A histidine on a loop, with a strand-borne glutamate nearby, marked the site on 6-carboxy-5,6,7,8-tetrahydropterin synthase from Chitinophagaceae against which a helical minibinder of 78 residues was modelled.

The target sequence: MILLTKIFRFEASHAIHEYPGLCKNIHGHSYKLLVSVTNIHPSEMDKKFGFVMDFKALKTLVNIHILDYFDHQLIVSKKYLKEHQNLNGLENIIVWDLEPSAENMILFIQKKLETVLPSNIKLVKLKLFETADSFIELNYD

The starting binder: HPLTLDEVLARYRREFSALLDEVTRRARARSGPGAVASPREFFRVARRRVPRLSTRDRFLALIAYQLRMREEAARAAQ

The two are predicted to dock like this:
């Protein structure tokens, strides 16, 4: 199985409701995201060059649907925002029903990419680093 | 425990003041009086002026900036 992997980087923050007070719950990261895909039908790979997928197409899809959504944003839950209403109306706030844990972020990324990837392309792995030493990984066979 | 917003602002008081002045000046030059910098523009200036800020503390500084600009706009509308 041949995998195409591209690496993406974005800045984001999220509020995890662990402590009283607005700012004690905020975590900010320079995220690194690895997206690995394969062609479901190896015989249908680009016949001229044997590509799994056009690199520019993958770059464009992830930039539009993932990076543009998260980059320079603070993600908060509806519960958190209710307790910190002075954040209402700020330009860079994303409001989720779920707690915006790294686990919930990678599941959001998975769901979005499954929707937008071409039908002949399978998502095989996602790897989301919050720091150089820590990551959440989602694997498919 | 992570620093609060007020603790970050106090720790970087001089740097934060300079950061706000430059961000405000650049936004006014680009888009006129009362303009507010985008988050991306704020981060660009913050990285240059206060490179030692963590990503978390840059987001806290951005939130403080946005709240201050909202308060100033509300006062000007009175």
């Amino acid at each position: 199985m041949i995998l195409l992997t591209k690496i993406f980087r974005f800045e984001a923050s999220h509020a995890i409701h662990e402590y009283p007070g607005l700012c004690k719950n905020i975590h900010g990261h320079s995220y690194k995201l690895l997206v690995s895909v394969t062609n479901i039908h190896p015989s249908e790979m680009d016949k001229k060059f044997g590509f799994v997928m056009d690199f520019k197409a993958l770059k464009t899809l992830v930039n539009i649907h993932i990076l543009d959504y998260f980059d320079h944003q603070l993600i908060v839950s509806k519960k958190y925002l209710k307790e910190h209403q002075n954040l209402n109306g700020l330009e860079n706030i994303i409001v989720w029903d779920l707690e915006p844990s790294a686990e919930n972020m990678i599941l959001f990324i998975q769901k979005k990419l499954e929707t937008v990837l071409p039908s002949n392309i399978k998502l095989v792995k996602l790897k989301l680093f919050e720091t150089a030493d820590s990551f959440i990984e989602l694997n498919y066979d | 425990h992570p620093l609060t917003l007020d603790e970050v602002l106090a720790r970087y008081r001089r740097e934060f003041s300079a950061l706000l002045d430059e961000v405000t000046r650049r936004a006014r030059a680009r888009s006129g009086p009362g303009a507010v910098a985008s988050p991306r523009e704020f981060f660009r200036v913050a990285r240059r002026r206060v490179p030692r800020l963590s990503t978390r503390d840059r987001f806290l500084a951005l939130i403080a900036y946005q709240l201050r600009m909202r308060e100033e706009a509300a006062r000007a509308a009175q």

Every structure and effect described here was computed, and none was confirmed by experiment.

The histidine was the target's H72 and the glutamate its E11. The binder's second helix lay against both, while its third ran from the target's strands around S13 and G28 to the loop bearing L90 and N92. Each variant carried one or two swaps in the binder and was compared with the baseline, the best design up to that point.

The variant containing P to R at position 39 and F to M at position 43 was predicted to bind with about the same tightness. In the second helix, R39 kept the proline's contacts with target H72 and N92, reached Q73, and hydrogen-bonded to the backbone of D68 and D71. M43 held target H72 but gave up E11. Gains and losses may have cancelled, and the starting design remained the baseline.

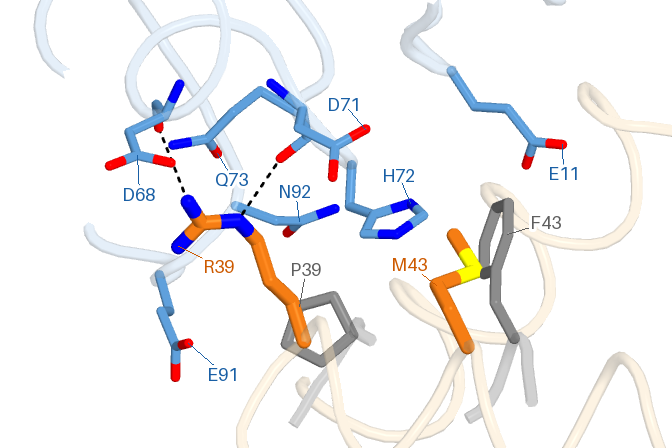
P to R at position 39 and F to M at position 43 near target E11, D71 and H72, with old side chains gray, new ones orange and target residues blue. Only one of the repeated predictions is pictured each time, with dashes for its possible hydrogen bonds; the text goes by what most predictions agree on, which may be fewer bonds.

Predicted binding after T to V at position 55 improved. The threonine, in the third helix, had hydrogen-bonded to target E11 and S30. Valine, similar in size but with a methyl replacing the hydroxyl, rested against E11 and kept the contacts with G28 and H29. A snug nonpolar fit was probably worth more here than a hydroxyl that had to shed water to form its bonds. This variant became the baseline.

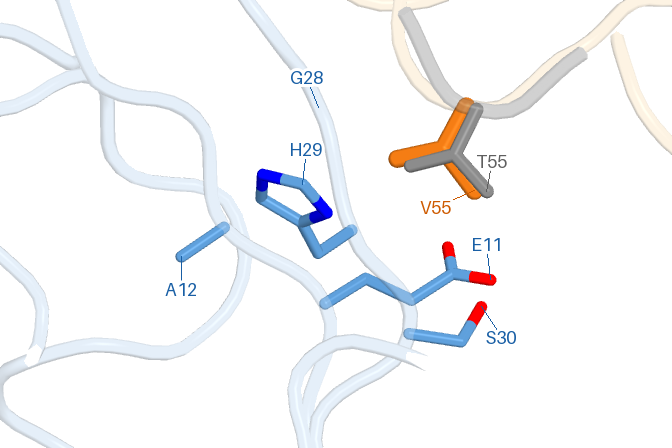
T to V at position 55, beside target E11, G28, H29 and S30.

L to I at position 5 with R to L at position 56 left a much weaker binder in the prediction. In the first helix, I5 kept target H84 and L87 and added L22 and N86. L56 still touched target I26 but could not bond to its backbone as arginine had, and binder Q66 lost its hydrogen bonds to target E91 and N92. Neither swap could be blamed alone, and both were dropped.

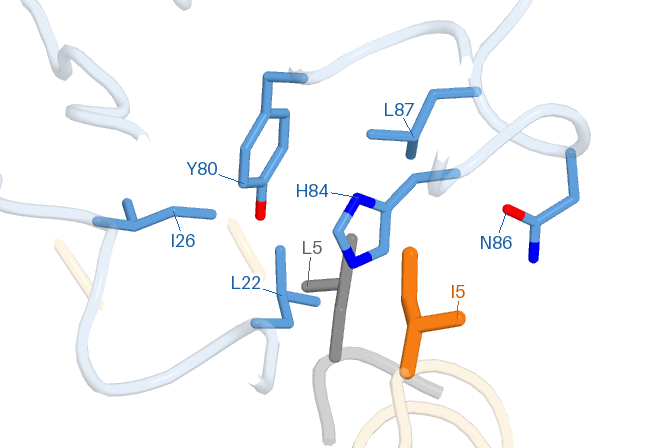
L to I at position 5, with target L22, H84, N86 and L87.

The sequence carrying L to M at position 5 and V to A at position 55 was expected to bind more loosely. M5 exchanged target L87 for I26 while keeping H84. A55 still met target G28 and H29 but fell short of E11. Alanine may have underfilled the space that valine occupied, although the methionine could also have been responsible. The baseline stood.

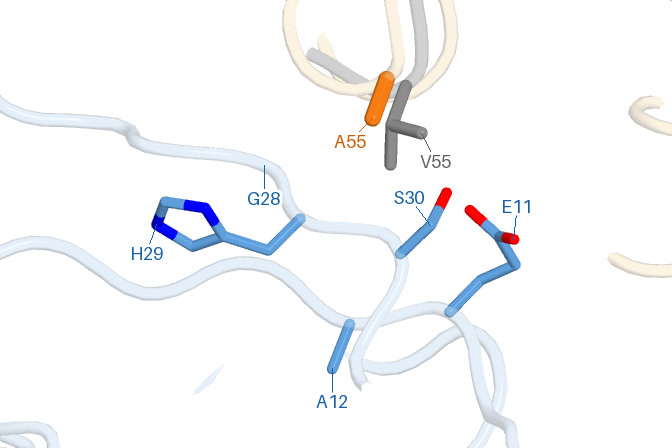
V to A at position 55, facing target E11, G28 and H29.

Computed binding after R to L at position 40 and R to M at position 56 was essentially unchanged. L40 stayed on target H72 without the salt bridge to D71, and M56 stayed on target I26 without the backbone hydrogen bond. Neither arginine seemed essential, so the earlier drop with leucine at position 56 was unlikely to reflect that missing bond alone. The swaps were not kept.

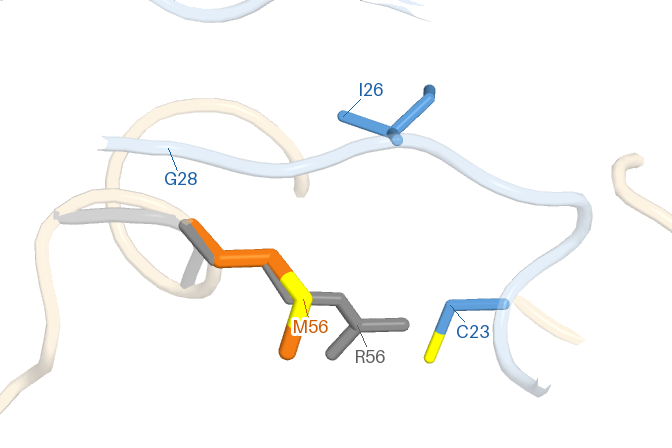
R to M at position 56, near target C23, I26 and G28.

S to K at position 38 with R to S at position 56 made for a stronger predicted binder. In a binder loop, K38 only grazed target E91, as the serine had. At position 56, the contacts moved from target I26 to H27, with a hydrogen bond to the backbone of G28, and binder I63 settled against I26. A short polar side chain plausibly fitted closer to the strand, though its share was not isolated. Both swaps entered the baseline.

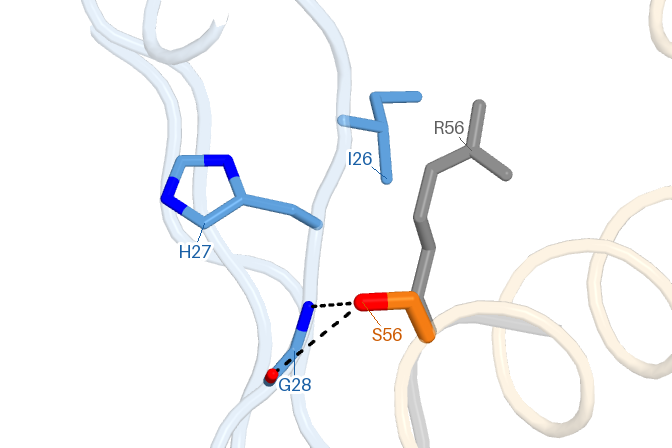
R to S at position 56, alongside target I26, H27 and G28.

The variant with L to K at position 67 was modelled as binding far more loosely. Leucine in the third helix had lain against target L90, whereas lysine found no lasting partner. Binder I63 picked up L90 without making good the loss. This lone swap, which was discarded, suggested that the spot called for a hydrophobic partner and accommodated a charge poorly.

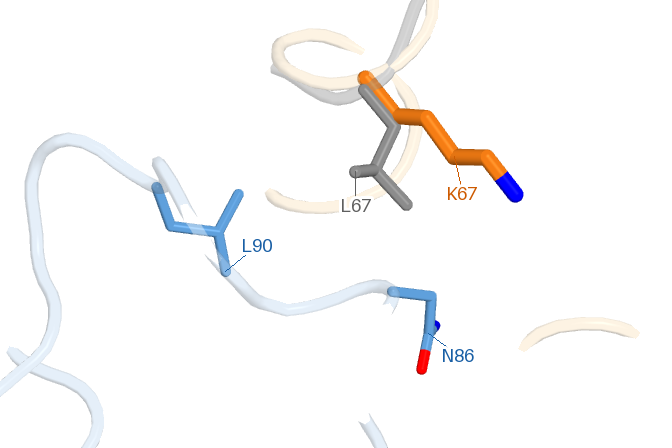
L to K at position 67, with target N86 and L90.

Expected binding after L to E at position 5 and F to H at position 59 fell sharply. E5 kept only target H84, losing the nonpolar I26 and L87, and binder D6 lost its hydrogen bond to target N86. H59 retained most of the phenylalanine's contacts and bonded to target S13, but let go of Q73. Added polarity at either hydrophobic position could have explained the fall, and neither swap was retained.

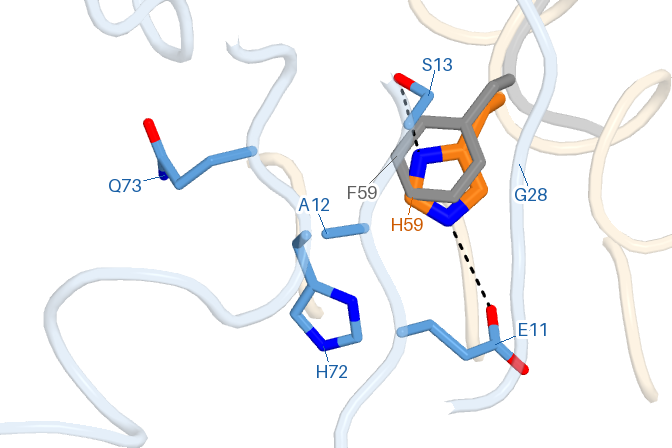
F to H at position 59, among target E11, A12, S13, H72 and Q73.

L to T at position 62 left a binder predicted to be about equally good, and the baseline did not change. The shorter side chain lost target N92. Elsewhere, binder L5 slipped off target H84 and L87 and binder D6 off N86, while the binder's N-terminus met target L22 and H27, and its R40 bonded to target H72. The lost contacts appeared to be minor or replaceable.

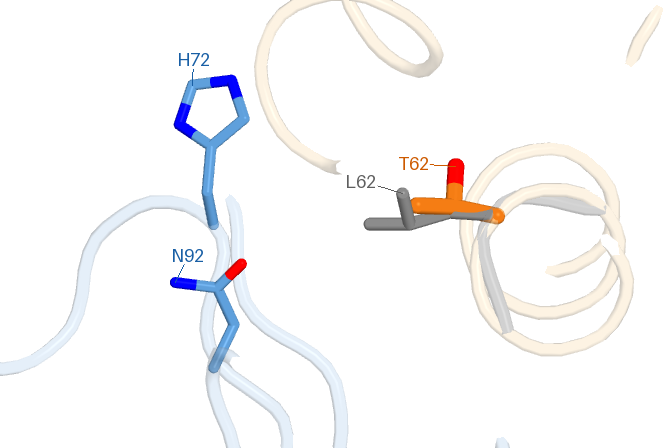
L to T at position 62, near target H72 and N92.

The sequence containing D to N at position 6 and I to V at position 63 bound more loosely in the model. N6 did not maintain the aspartate's hydrogen bond to target N86. V63, a carbon smaller than isoleucine, left target I26 and merely brushed L87 and L90. Either loss might have mattered, and the pair was set aside.

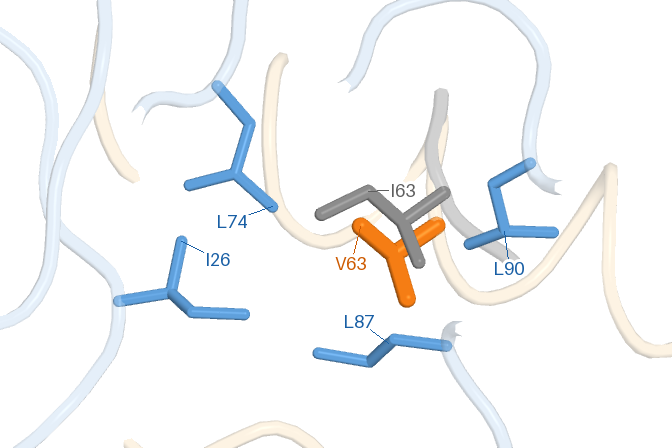
I to V at position 63, with target I26, L74, L87 and L90.

Predicted binding after L to A at position 5 was reduced. Leucine had spanned target I26, H84 and L87, but alanine made no consistent contact, and the neighbouring bond from binder D6 to target N86 also went. The first helix seemed to need nonpolar bulk here to hold it against the target, and the leucine stayed.

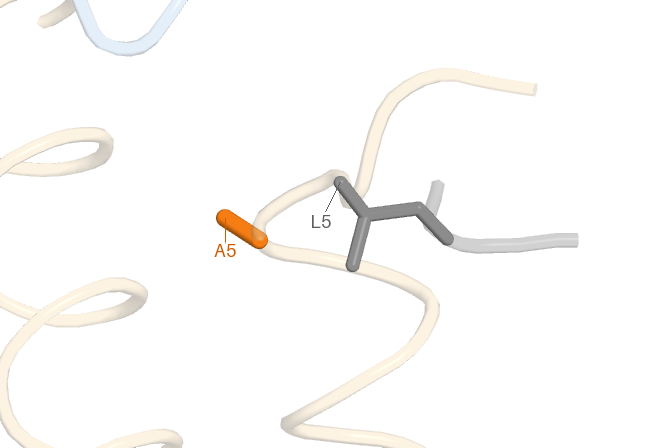
L to A at position 5, with the old binder laid onto the new pose and no target residue close enough to draw.

Y to R at position 12 with F to M at position 59 yielded a binder computed to be stronger. Position 12 had no stable contact before or after. M59 gave up the ring's contacts with target E11, A12 and H72, kept S13 and Q73, and reached L74, while binder R47 gained a hydrogen bond to target H72. The flexible methionine may have followed this surface better, though an indirect effect of R12 could not be excluded. Both were carried forward.

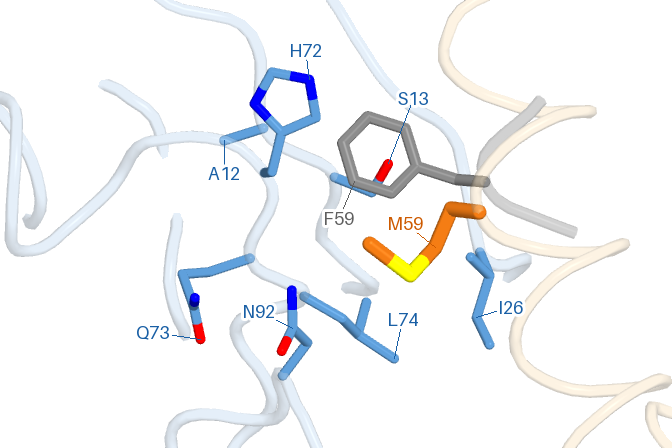
F to M at position 59, among target S13, H72, Q73 and L74.

The variant bearing R to F at position 47 was expected to bind about as tightly as the baseline. Phenylalanine still leaned on target H72, but lacked the arginine's hydrogen bond to it and the salt bridge to E11. Those polar links either added little or were offset by ring packing. The baseline kept its arginine.

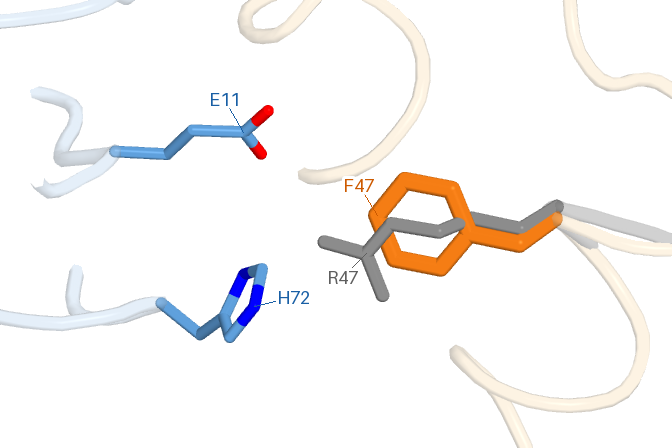
R to F at position 47, beside target E11 and H72.

Modelled binding after L to I at position 9 and R to H at position 47 stayed about level. Either residue at position 9 only skimmed target N86. H47 preserved a hydrogen bond to target H72 without bridging to E11, again implying that this salt bridge was dispensable. Neither swap was adopted.

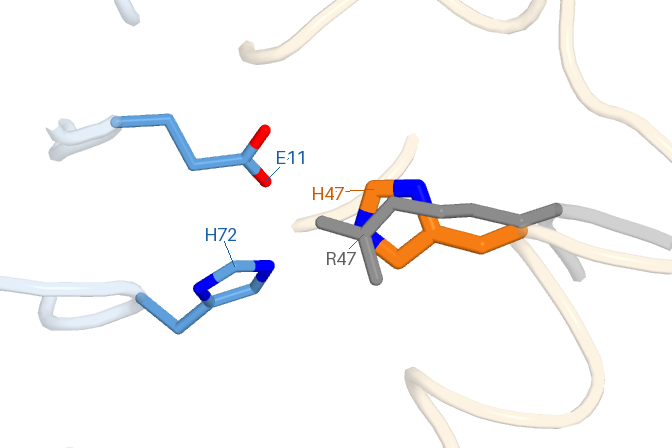
R to H at position 47, beside target E11 and H72.

M to W at position 59 with R to M at position 70 left a far weaker predicted binder. Tryptophan spread over target A12, G28 and H72 but lost L74. M70 lay against target G89 and L90, unable to replace the arginine's hydrogen bonds to the backbone of N86 and N88. Binder K38 and P39 also parted from target E91. Crowding by the large ring, the missing backbone bonds, or both may have shifted the binder, and the variant was rejected.

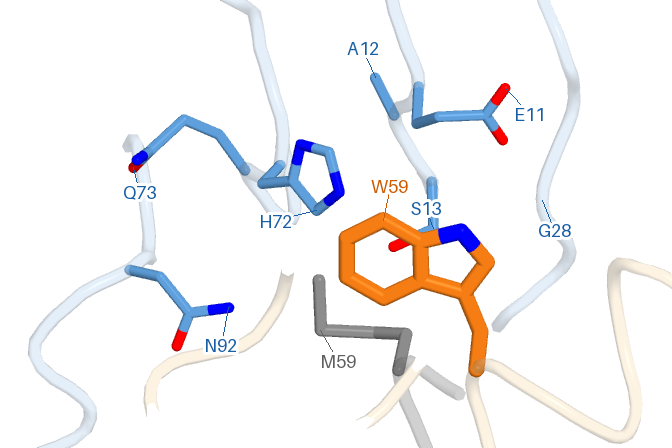
M to W at position 59, among target A12, S13, G28, H72 and Q73.

The sequence with D to M at position 6 and Q to K at position 66 was predicted to bind much more loosely. M6 touched target N86 without a hydrogen bond. K66 traded the glutamine's bond to the backbone of target E91 for a salt bridge with its side chain, while binder K38 lost its own bridge to that residue. The lysines may have competed for the same charge, although the swap at position 6 could have contributed. The baseline was retained.

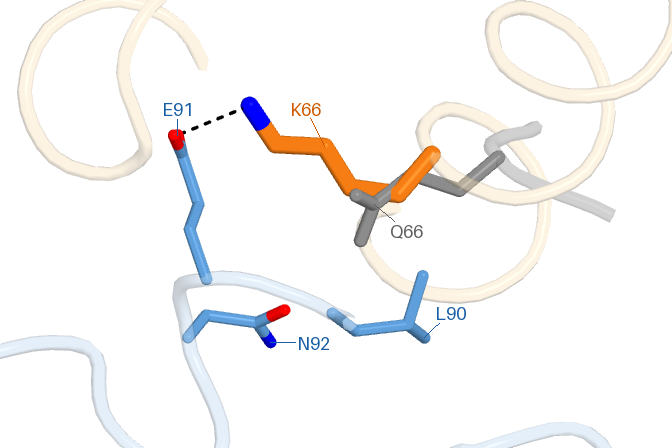
Q to K at position 66, with target L90, E91 and N92.

The best design overall, predicted to bind far better than the start and with a confidently modelled interface, combined Y to R at position 12, S to K at position 38, T to V at position 55, R to S at position 56 and F to M at position 59.

Its sequence: HPLTLDEVLARRRREFSALLDEVTRRARARSGPGAVAKPREFFRVARRRVPRLSVSDRMLALIAYQLRMREEAARAAQ

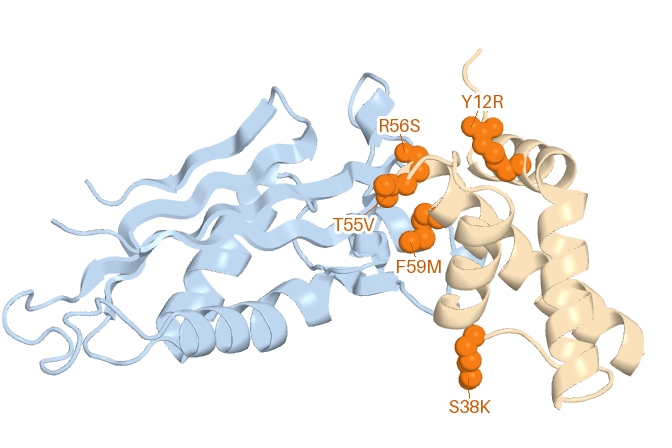
The whole final complex, with the target pale blue, the binder pale orange and side chains that differ from the start as orange spheres.

For this target, the predictions favored an interface carried by the binder's third helix, with well-sized nonpolar side chains. The clearest cases, each resting on a single swap, were valine at position 55 against target E11, G28 and H29, leucine at position 67 against target L90 and, from the first helix, leucine at position 5 against target I26, H84 and L87. Paired swaps gave less certain support to methionine at position 59, aspartate at position 6 and isoleucine at position 63. They also pointed to side chains that hydrogen-bonded to the target's backbone: serine at position 56 to G28, glutamine at position 66 to E91, and arginine at position 70 to N86 and N88.

Binder positions 39, 40, 43, 47 and 62 tolerated the swaps tried, even when a salt bridge was lost. The predictions disfavored shrinking position 5 to alanine or placing lysine at position 67 and, with the blame less clear, other replacements at position 5, alanine at position 55, histidine or tryptophan at position 59, lysine at position 66 and methionine at position 70.